Binder variants against thiol reductase thioredoxin

Target, bacterial thiol reductase thioredoxin: MNMKPTVEIDEANFETEVLRSSQPVLVEFATGWSLPSMMLDGALDEIAAEFVDRLKVATVKLDRSPNLGLWYGIRCIPTMLYFVDGEVSIGIFGTTSKEAILSQLKPAISSRHMPEPNLINMTSTTKPQSYAP

Starting binder: PPNPTPRASEVIRRAFAFAMREVEERRARNGGFSERDVEEVHAKAWDEHADPLRRHASRELQDVVRDFMLAVLRAAL

Predicted structure:
């Protein structure tokens, strides 16, 4: 019994599994034998397990499905493309950490919420609020 | 980027399938994949398995495919 958290994509299922998915789909474009791709696979497996009902993680093996790579102009291996409603929303190029991936995929909410009195004293935040620089 | 015809896409797929098999076989035999292996497999895949592409596709598509194949092979280093 296969319990794979990720979906392998080829030309035959790309439209169904990615373009017409009701969930966002994080698609890795990679080869099965490069060290950078193998290291990224671990991070993606963790993301797939953690977000099983909120996004789909999929993989395109460029050595088996090169035409998908050509179609999306893949130039860096690995590359991840984040699809929302069938359109690429975010591109992540090269190997990176699970935390960096998740940071880019979540809403663009900065973790910088709290102005500090020392920061105000040390910065030029004394400019007026209607300030134009 | 170029959009290959269905026939060009089939040729590309077959050339990459050959290249993938060579990578796996050479890595299994030699414990790795060298720069010389990249050059040899790339040339063989392009010359022997992409001939219809070389004869009939636009220069732009040929260049893109050739460079992409090289990038894929170099990922095996």
């Amino acid at each position: 019994m296969n319990m794979k958290p990720t979906v392998e994509i080829d030309e035959a299922n790309f439209e169904t599994e990615v373009l017409r998915s009701s969930q966002p789909v994080l698609v890795e474009f990679a080869t099965g034998w490069s060290l950078p791709s193998m290291m990224l696979d671990g991070a993606l497996d963790e993301i797939a397990a953690e977000f099983v009902d909120r996004l789909k993680v999929a993989t395109v093996k460029l050595d088996r499905s090169p035409n998908l790579g050509l179609w999306y102009g893949i130039r860096c291996i690995p590359t991840m493309l984040y699809f929302v409603d069938g359109e690429v929303s975010i591109g992540i190029f090269g190997t990176t950490s699970k935390e960096a991936i998740l940071s880019q995929l979540k809403p663009a909410i900065s973790s910088r919420h709290m102005p500090e009195p020392n920061l105000i004293n040390m910065t030029s935040t004394t400019k007026p609020q209607s300030y134009a620089p | 980027p170029p959009n290959p015809t269905p026939r060009a896409s089939e040729v590309i797929r077959r050339a990459f399938a050959f290249a993938m098999r060579e990578v796996e076989e050479r890595r299994a035999r030699n414990g790795g994949f060298s720069e010389r292996d990249v050059e040899e497999v790339h040339a063989k895949a392009w010359d022997e398995h992409a001939d219809p592409l070389r004869r009939h596709a636009s220069r732009e598509l040929q260049d893109v495919v050739r460079d992409f194949m090289l990038a894929v092979l170099r990922a095996a280093l």

All structures and binding outcomes here are computational predictions, and none has been measured.

Variant 1. P to H at position 4, in a binder loop where the proline only grazes target N67. The predicted affinity, set against the starting design, comes out about even. H4 lies against target L70 and W71, but these contacts bring no clear benefit, and the start remains the running best.

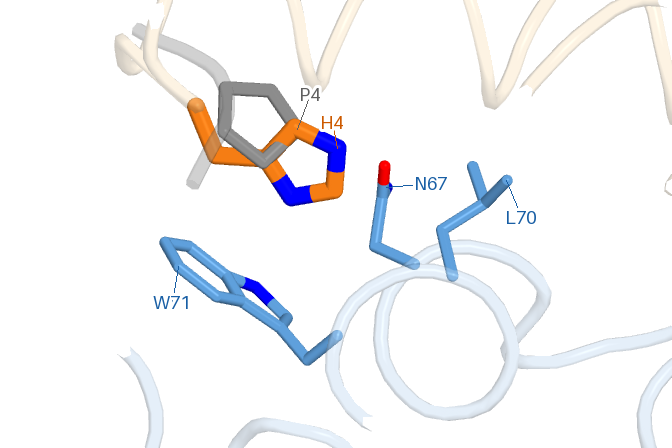
P to H at position 4, with the old binder laid onto the new pose, the old side chain gray, the new one orange, and target N67, L70 and W71 blue. In every panel, a dashed line is a polar contact in that particular model; the text follows the consensus of the predictions, so the two can differ.

Variant 2. P to M at position 4, replacing the same proline beside target N67. With this substitution, the binder is predicted to hold the target more firmly. M4 rests on target N67 and L70, and binder P1 now also meets L70. The flexible, nonpolar side chain may help settle the loop on this patch. M4 is carried forward.

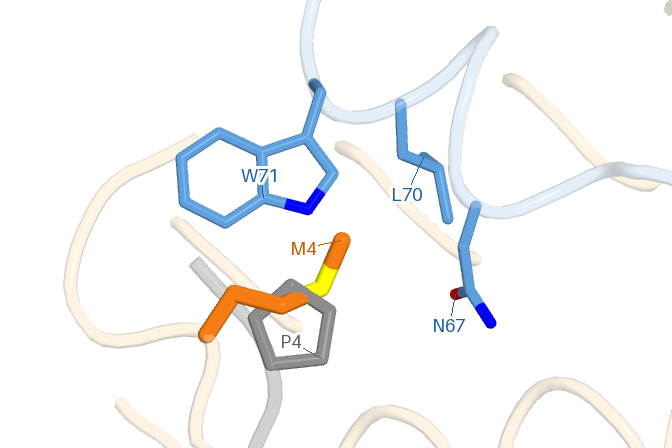
P to M at position 4, with target N67, L70 and W71.

Variant 3. P to I at loop position 1 and V to W at position 64 in helix 3. P1 rests on target L70, which V64 only brushes. The model says the pair greatly weakens the interface. I1 just grazes target W71, while W64 reaches target L70, G73 and R75. The lost proline contact or the tryptophan's bulk could be responsible, and neither substitution is kept.

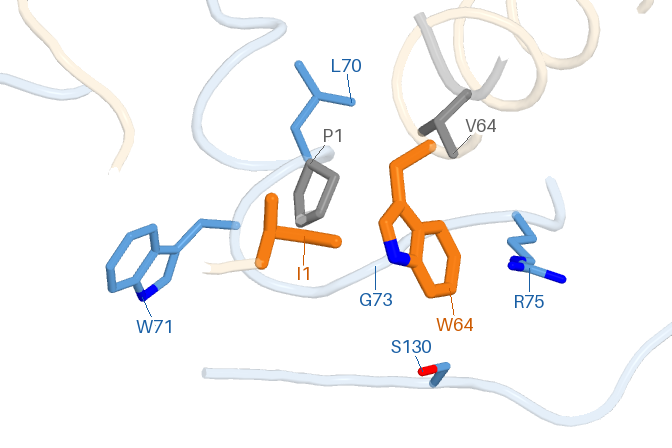
V to W at position 64 and P to I at position 1, with target L70, W71, G73, R75 and S130.

Variant 4. R to L at position 27 in helix 1 and F to H at position 68 in helix 3. R27 contacts target W33, and F68 sits among target L62, P66, G69 and L70. The variant is predicted to perform far worse than the running best. L27 makes no lasting contact. H68 keeps G69 and L70 and hydrogen-bonds to the backbone of target I74, but loses L62 and P66. A polar ring probably suits this hydrophobic patch poorly, though either substitution may contribute.

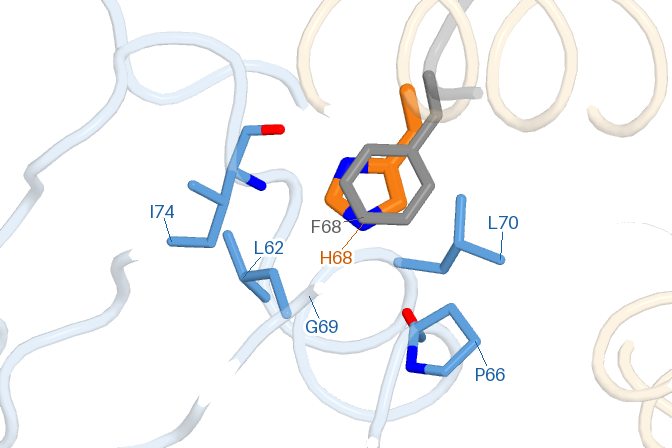
F to H at position 68, with target L62, P66, G69, L70 and I74.

Variant 5. F to D at position 16 in helix 1, where the ring lies against target P66. The binder is now expected to bind far less readily. The model cannot place it reliably on the target, possibly because a short, charged side chain cannot replace the ring's nonpolar contact with proline.

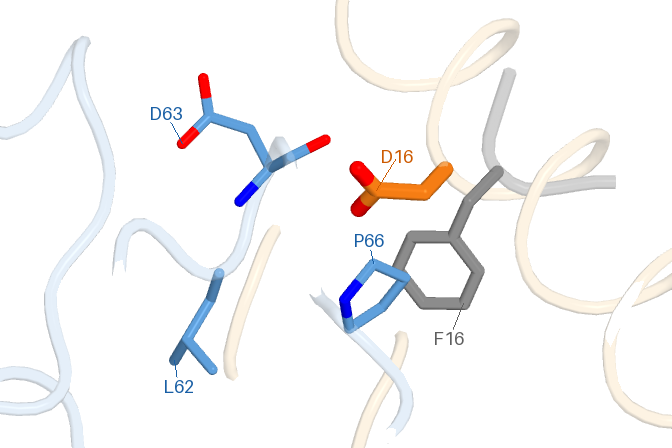
F to D at position 16, with target L62, D63 and P66.

Variant 6. M to Q at position 4, where methionine touches target N67 and L70. After this substitution, the binder shows a predicted loss in affinity relative to the running best. Q4 has no persistent contact. Glutamine is similar in length, so its polar amide is the likely mismatch beside L70.

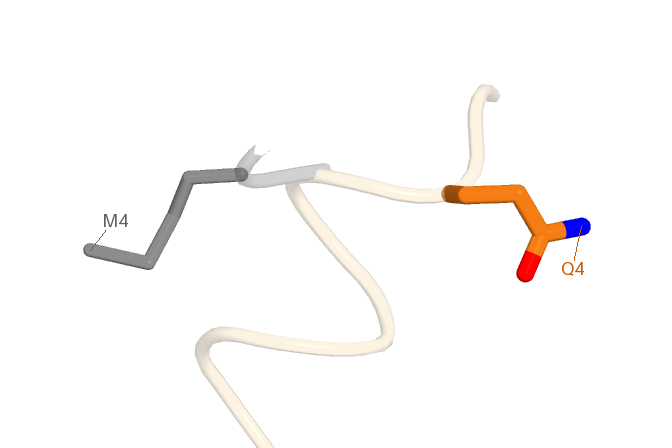
M to Q at position 4, with the old binder laid onto the new pose and no target residue close enough to draw.

Variant 7. S to R at position 9 in helix 1 and A to D at position 75 in helix 3. S9 makes a backbone hydrogen bond to target N67, and A75 touches target T31. The computed affinity comes out ahead of the running best. R9 keeps the bond and also leans on N67, while D75 hydrogen-bonds to T31 and contacts target I77. Binder P1 loses target L70, and binder M4 loses N67. The new contacts presumably outweigh these losses, though neither substitution is tested alone. Both are carried forward.

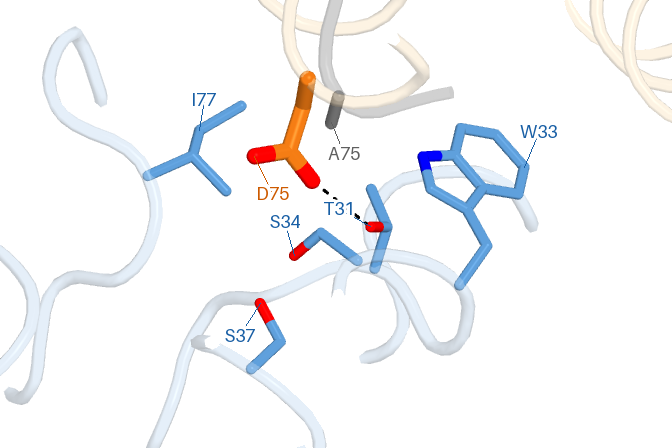
A to D at position 75, with target T31, W33, S34, S37 and I77.

Variant 8. R to K at position 9, where arginine lies against target N67 and makes a backbone hydrogen bond to it. With lysine, the modelled binder holds the target about as firmly. K9 preserves both interactions, which likely explains the tie, and binder D75 adds a hydrogen bond to target S34. R9 stays.

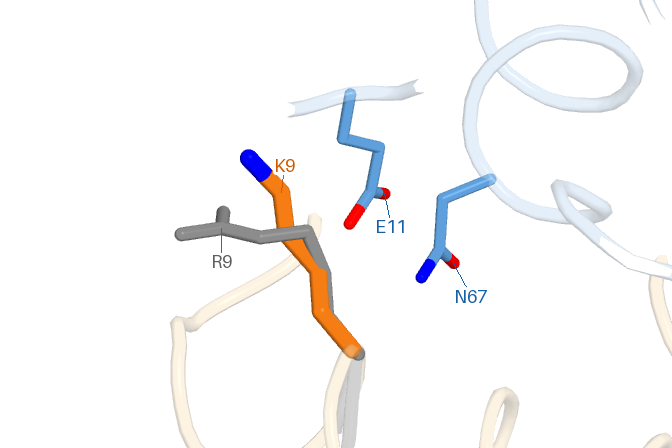
R to K at position 9, with target E11 and N67.

Variant 9. F to A at position 16 and F to M at position 68. Both rings touch target P66, and F68 also meets target L62, G69, L70 and I74. The model says the pair severely weakens the interface. No dependable bound arrangement emerges. Removing both rings probably hollows out the hydrophobic core of the interface, although their separate shares are unknown.

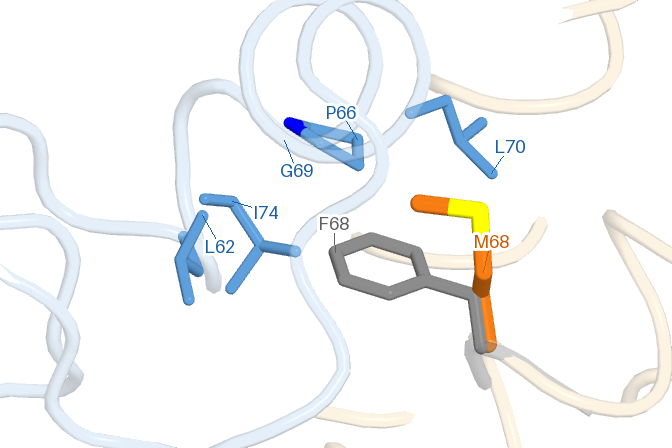
F to M at position 68, with the variant laid onto the earlier design's pose beside target L62, P66, G69, L70 and I74.

Variant 10. A to M at position 8, a helix 1 site without lasting target contact. The variant is predicted to perform on par with the running best. M8 does not engage the target either, so its extra length apparently goes unused. A8 stays.

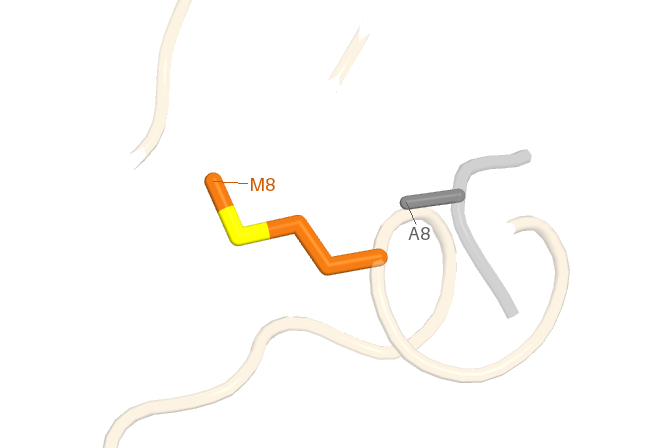
A to M at position 8, with no target residue close enough to draw.

Variant 11. V to Y at position 72 in helix 3, where valine lightly touches target T31, W33, L62 and I77. The binder is now expected to bind less readily. Y72 presses against target T31, W33 and D63, and binder D75 gains hydrogen bonds to target W33 and S34. These added contacts do not explain the loss, but the ring may be too large for the site.

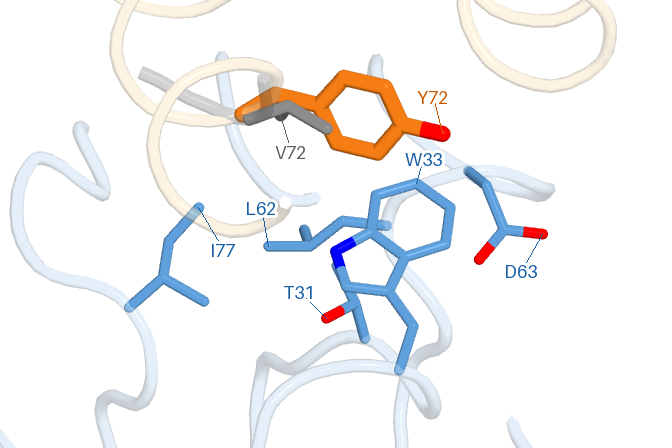
V to Y at position 72, with target T31, W33, L62, D63 and I77.

Variant 12. M to A at position 20 in helix 1, where methionine contacts target W33 and D63. After this substitution, the binder shows a predicted gain in affinity over the running best. A20 keeps W33 and releases D63, while binder D75 settles against target T31. Removing nonpolar bulk beside the charged D63 may ease the fit. A20 is carried forward.

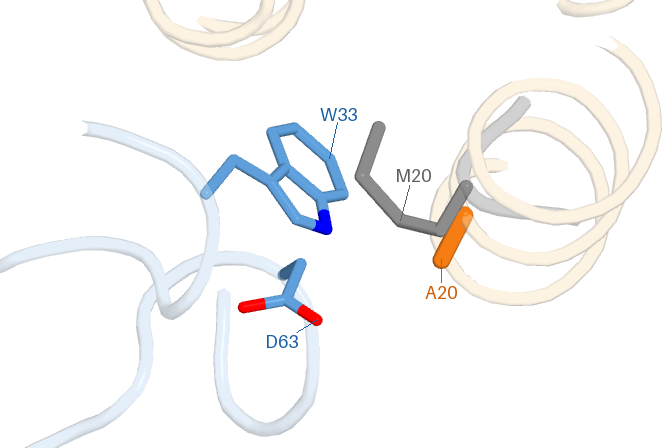
M to A at position 20, with target W33 and D63.

Variant 13. V to L at position 64, where valine skims target L70. The predicted affinity, set against the running best, comes out about even. L64 meets L70 more fully without a clear benefit, perhaps because other binder residues already cover it. V64 stays.

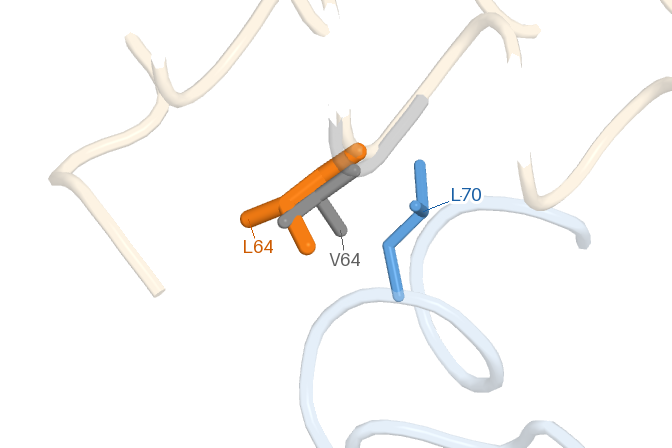
V to L at position 64, with target L70.

Variant 14. M to R at position 4 and I to E at position 12 in helix 1. M4 touches target L70, and I12 spans target P66, N67 and L70. With the pair, the binder is predicted to hold the target far less firmly. R4 keeps L70 and hydrogen-bonds to N67, while E12 retains only L70. A carboxylate on the hydrophobic patch is a plausible cause, but its effect is not isolated.

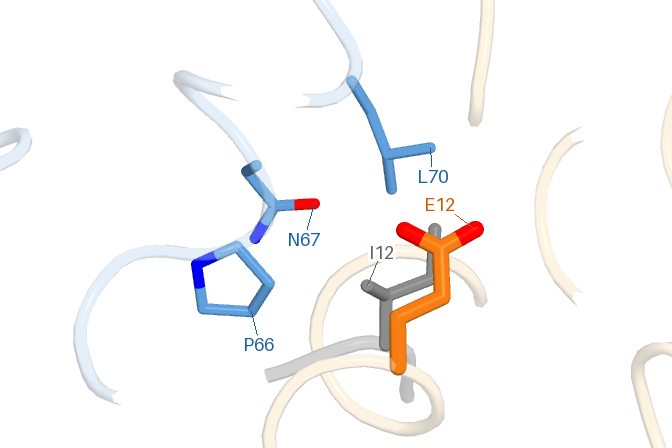
I to E at position 12, with target P66, N67 and L70.

Variant 15. V to Y at position 72 and A to M at position 76, both helix 3 residues resting on target W33. The model says the pair greatly weakens the interface. Y72 meets target T31 and D63, and M76 meets T31 and W33. Binder V23 loses its contact with W33, and binder R27 loses its hydrogen bond to that residue's backbone. The combined bulk may push helix 1 away from the tryptophan.

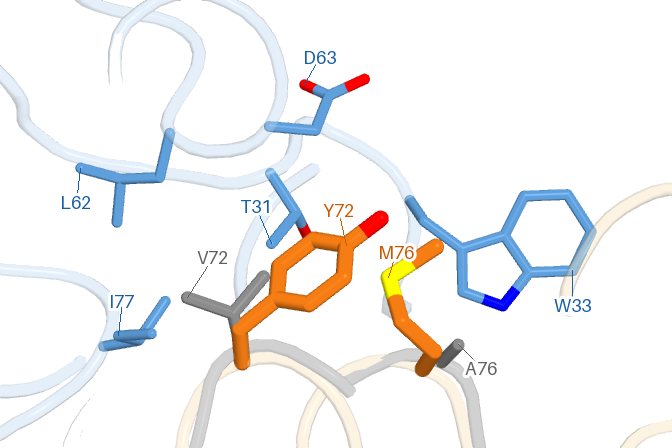
V to Y at position 72 and A to M at position 76, with target T31, W33, L62, D63 and I77.

Variant 16. R to M at position 9 and R to A at position 36 in helix 2. R9 engages target N67, while R36 has no stable target contact. The variant is predicted to perform on par with the running best. M9 keeps both the packing and the backbone hydrogen bond with N67, and binder M4 regains contact with N67. Positive charge at position 9 therefore seems unnecessary. Neither substitution is kept.

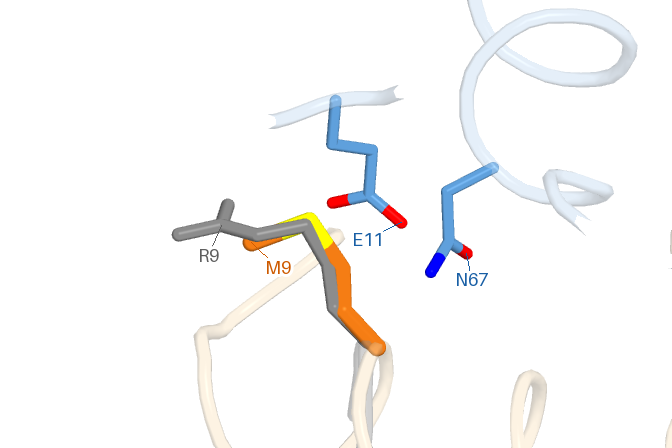
R to M at position 9, with target E11 and N67.

Variant 17. M to H at position 4, where methionine rests on target L70. The binder is expected to bind about as before. H4 trades that contact for a hydrogen bond to target N67, which may compensate. Histidine only matches proline in variant 1, so methionine's advantage appears to depend on the rest of the binder. M4 stays.

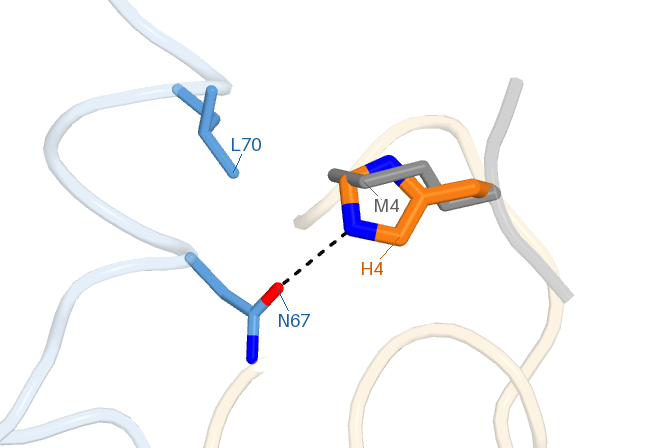
M to H at position 4, with target N67 and L70.

The overall best is variant 12, which carries P to M at position 4, S to R at position 9, M to A at position 20 and A to D at position 75. It is predicted to bind far better than the start, and its interface is modelled with confidence.

Final binder: PPNMTPRAREVIRRAFAFAAREVEERRARNGGFSERDVEEVHAKAWDEHADPLRRHASRELQDVVRDFMLAVLRDAL

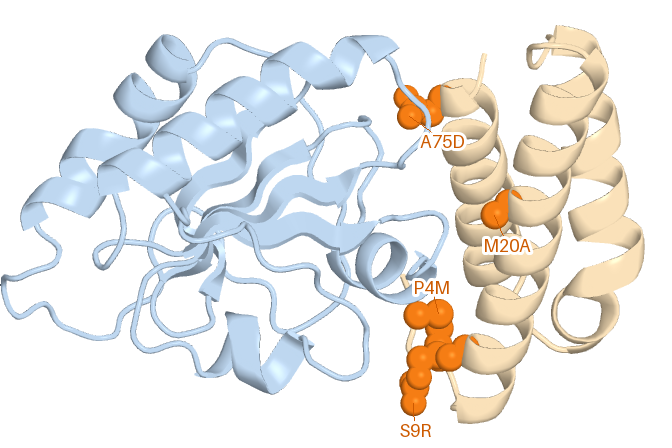
The final complex, with the target pale blue, the binder pale orange and the side chains that differ from the start as orange spheres.

The predictions favor a hydrophobic core over target P66 and L70, formed by binder I12, F16, V65 and F68. The case for keeping F16 is the most direct, while support for an aliphatic residue at 12 and phenylalanine at 68 comes from paired substitutions. Around target W33, they favor compact side chains at binder positions 20, 72 and 76, alongside contacts from binder V23 and R27.

At the edges, binder position 4 suits methionine, or histidine in the final background, and position 9 accepts a long side chain, charged or neutral, against target N67. Binder D75 hydrogen-bonds to target T31 and binder R13 forms a salt bridge with target E11, though neither is tested alone. The predictions argue against charge or loss of aromatic rings in the core, glutamine at position 4, and extra bulk near target W33, even when that bulk adds contacts.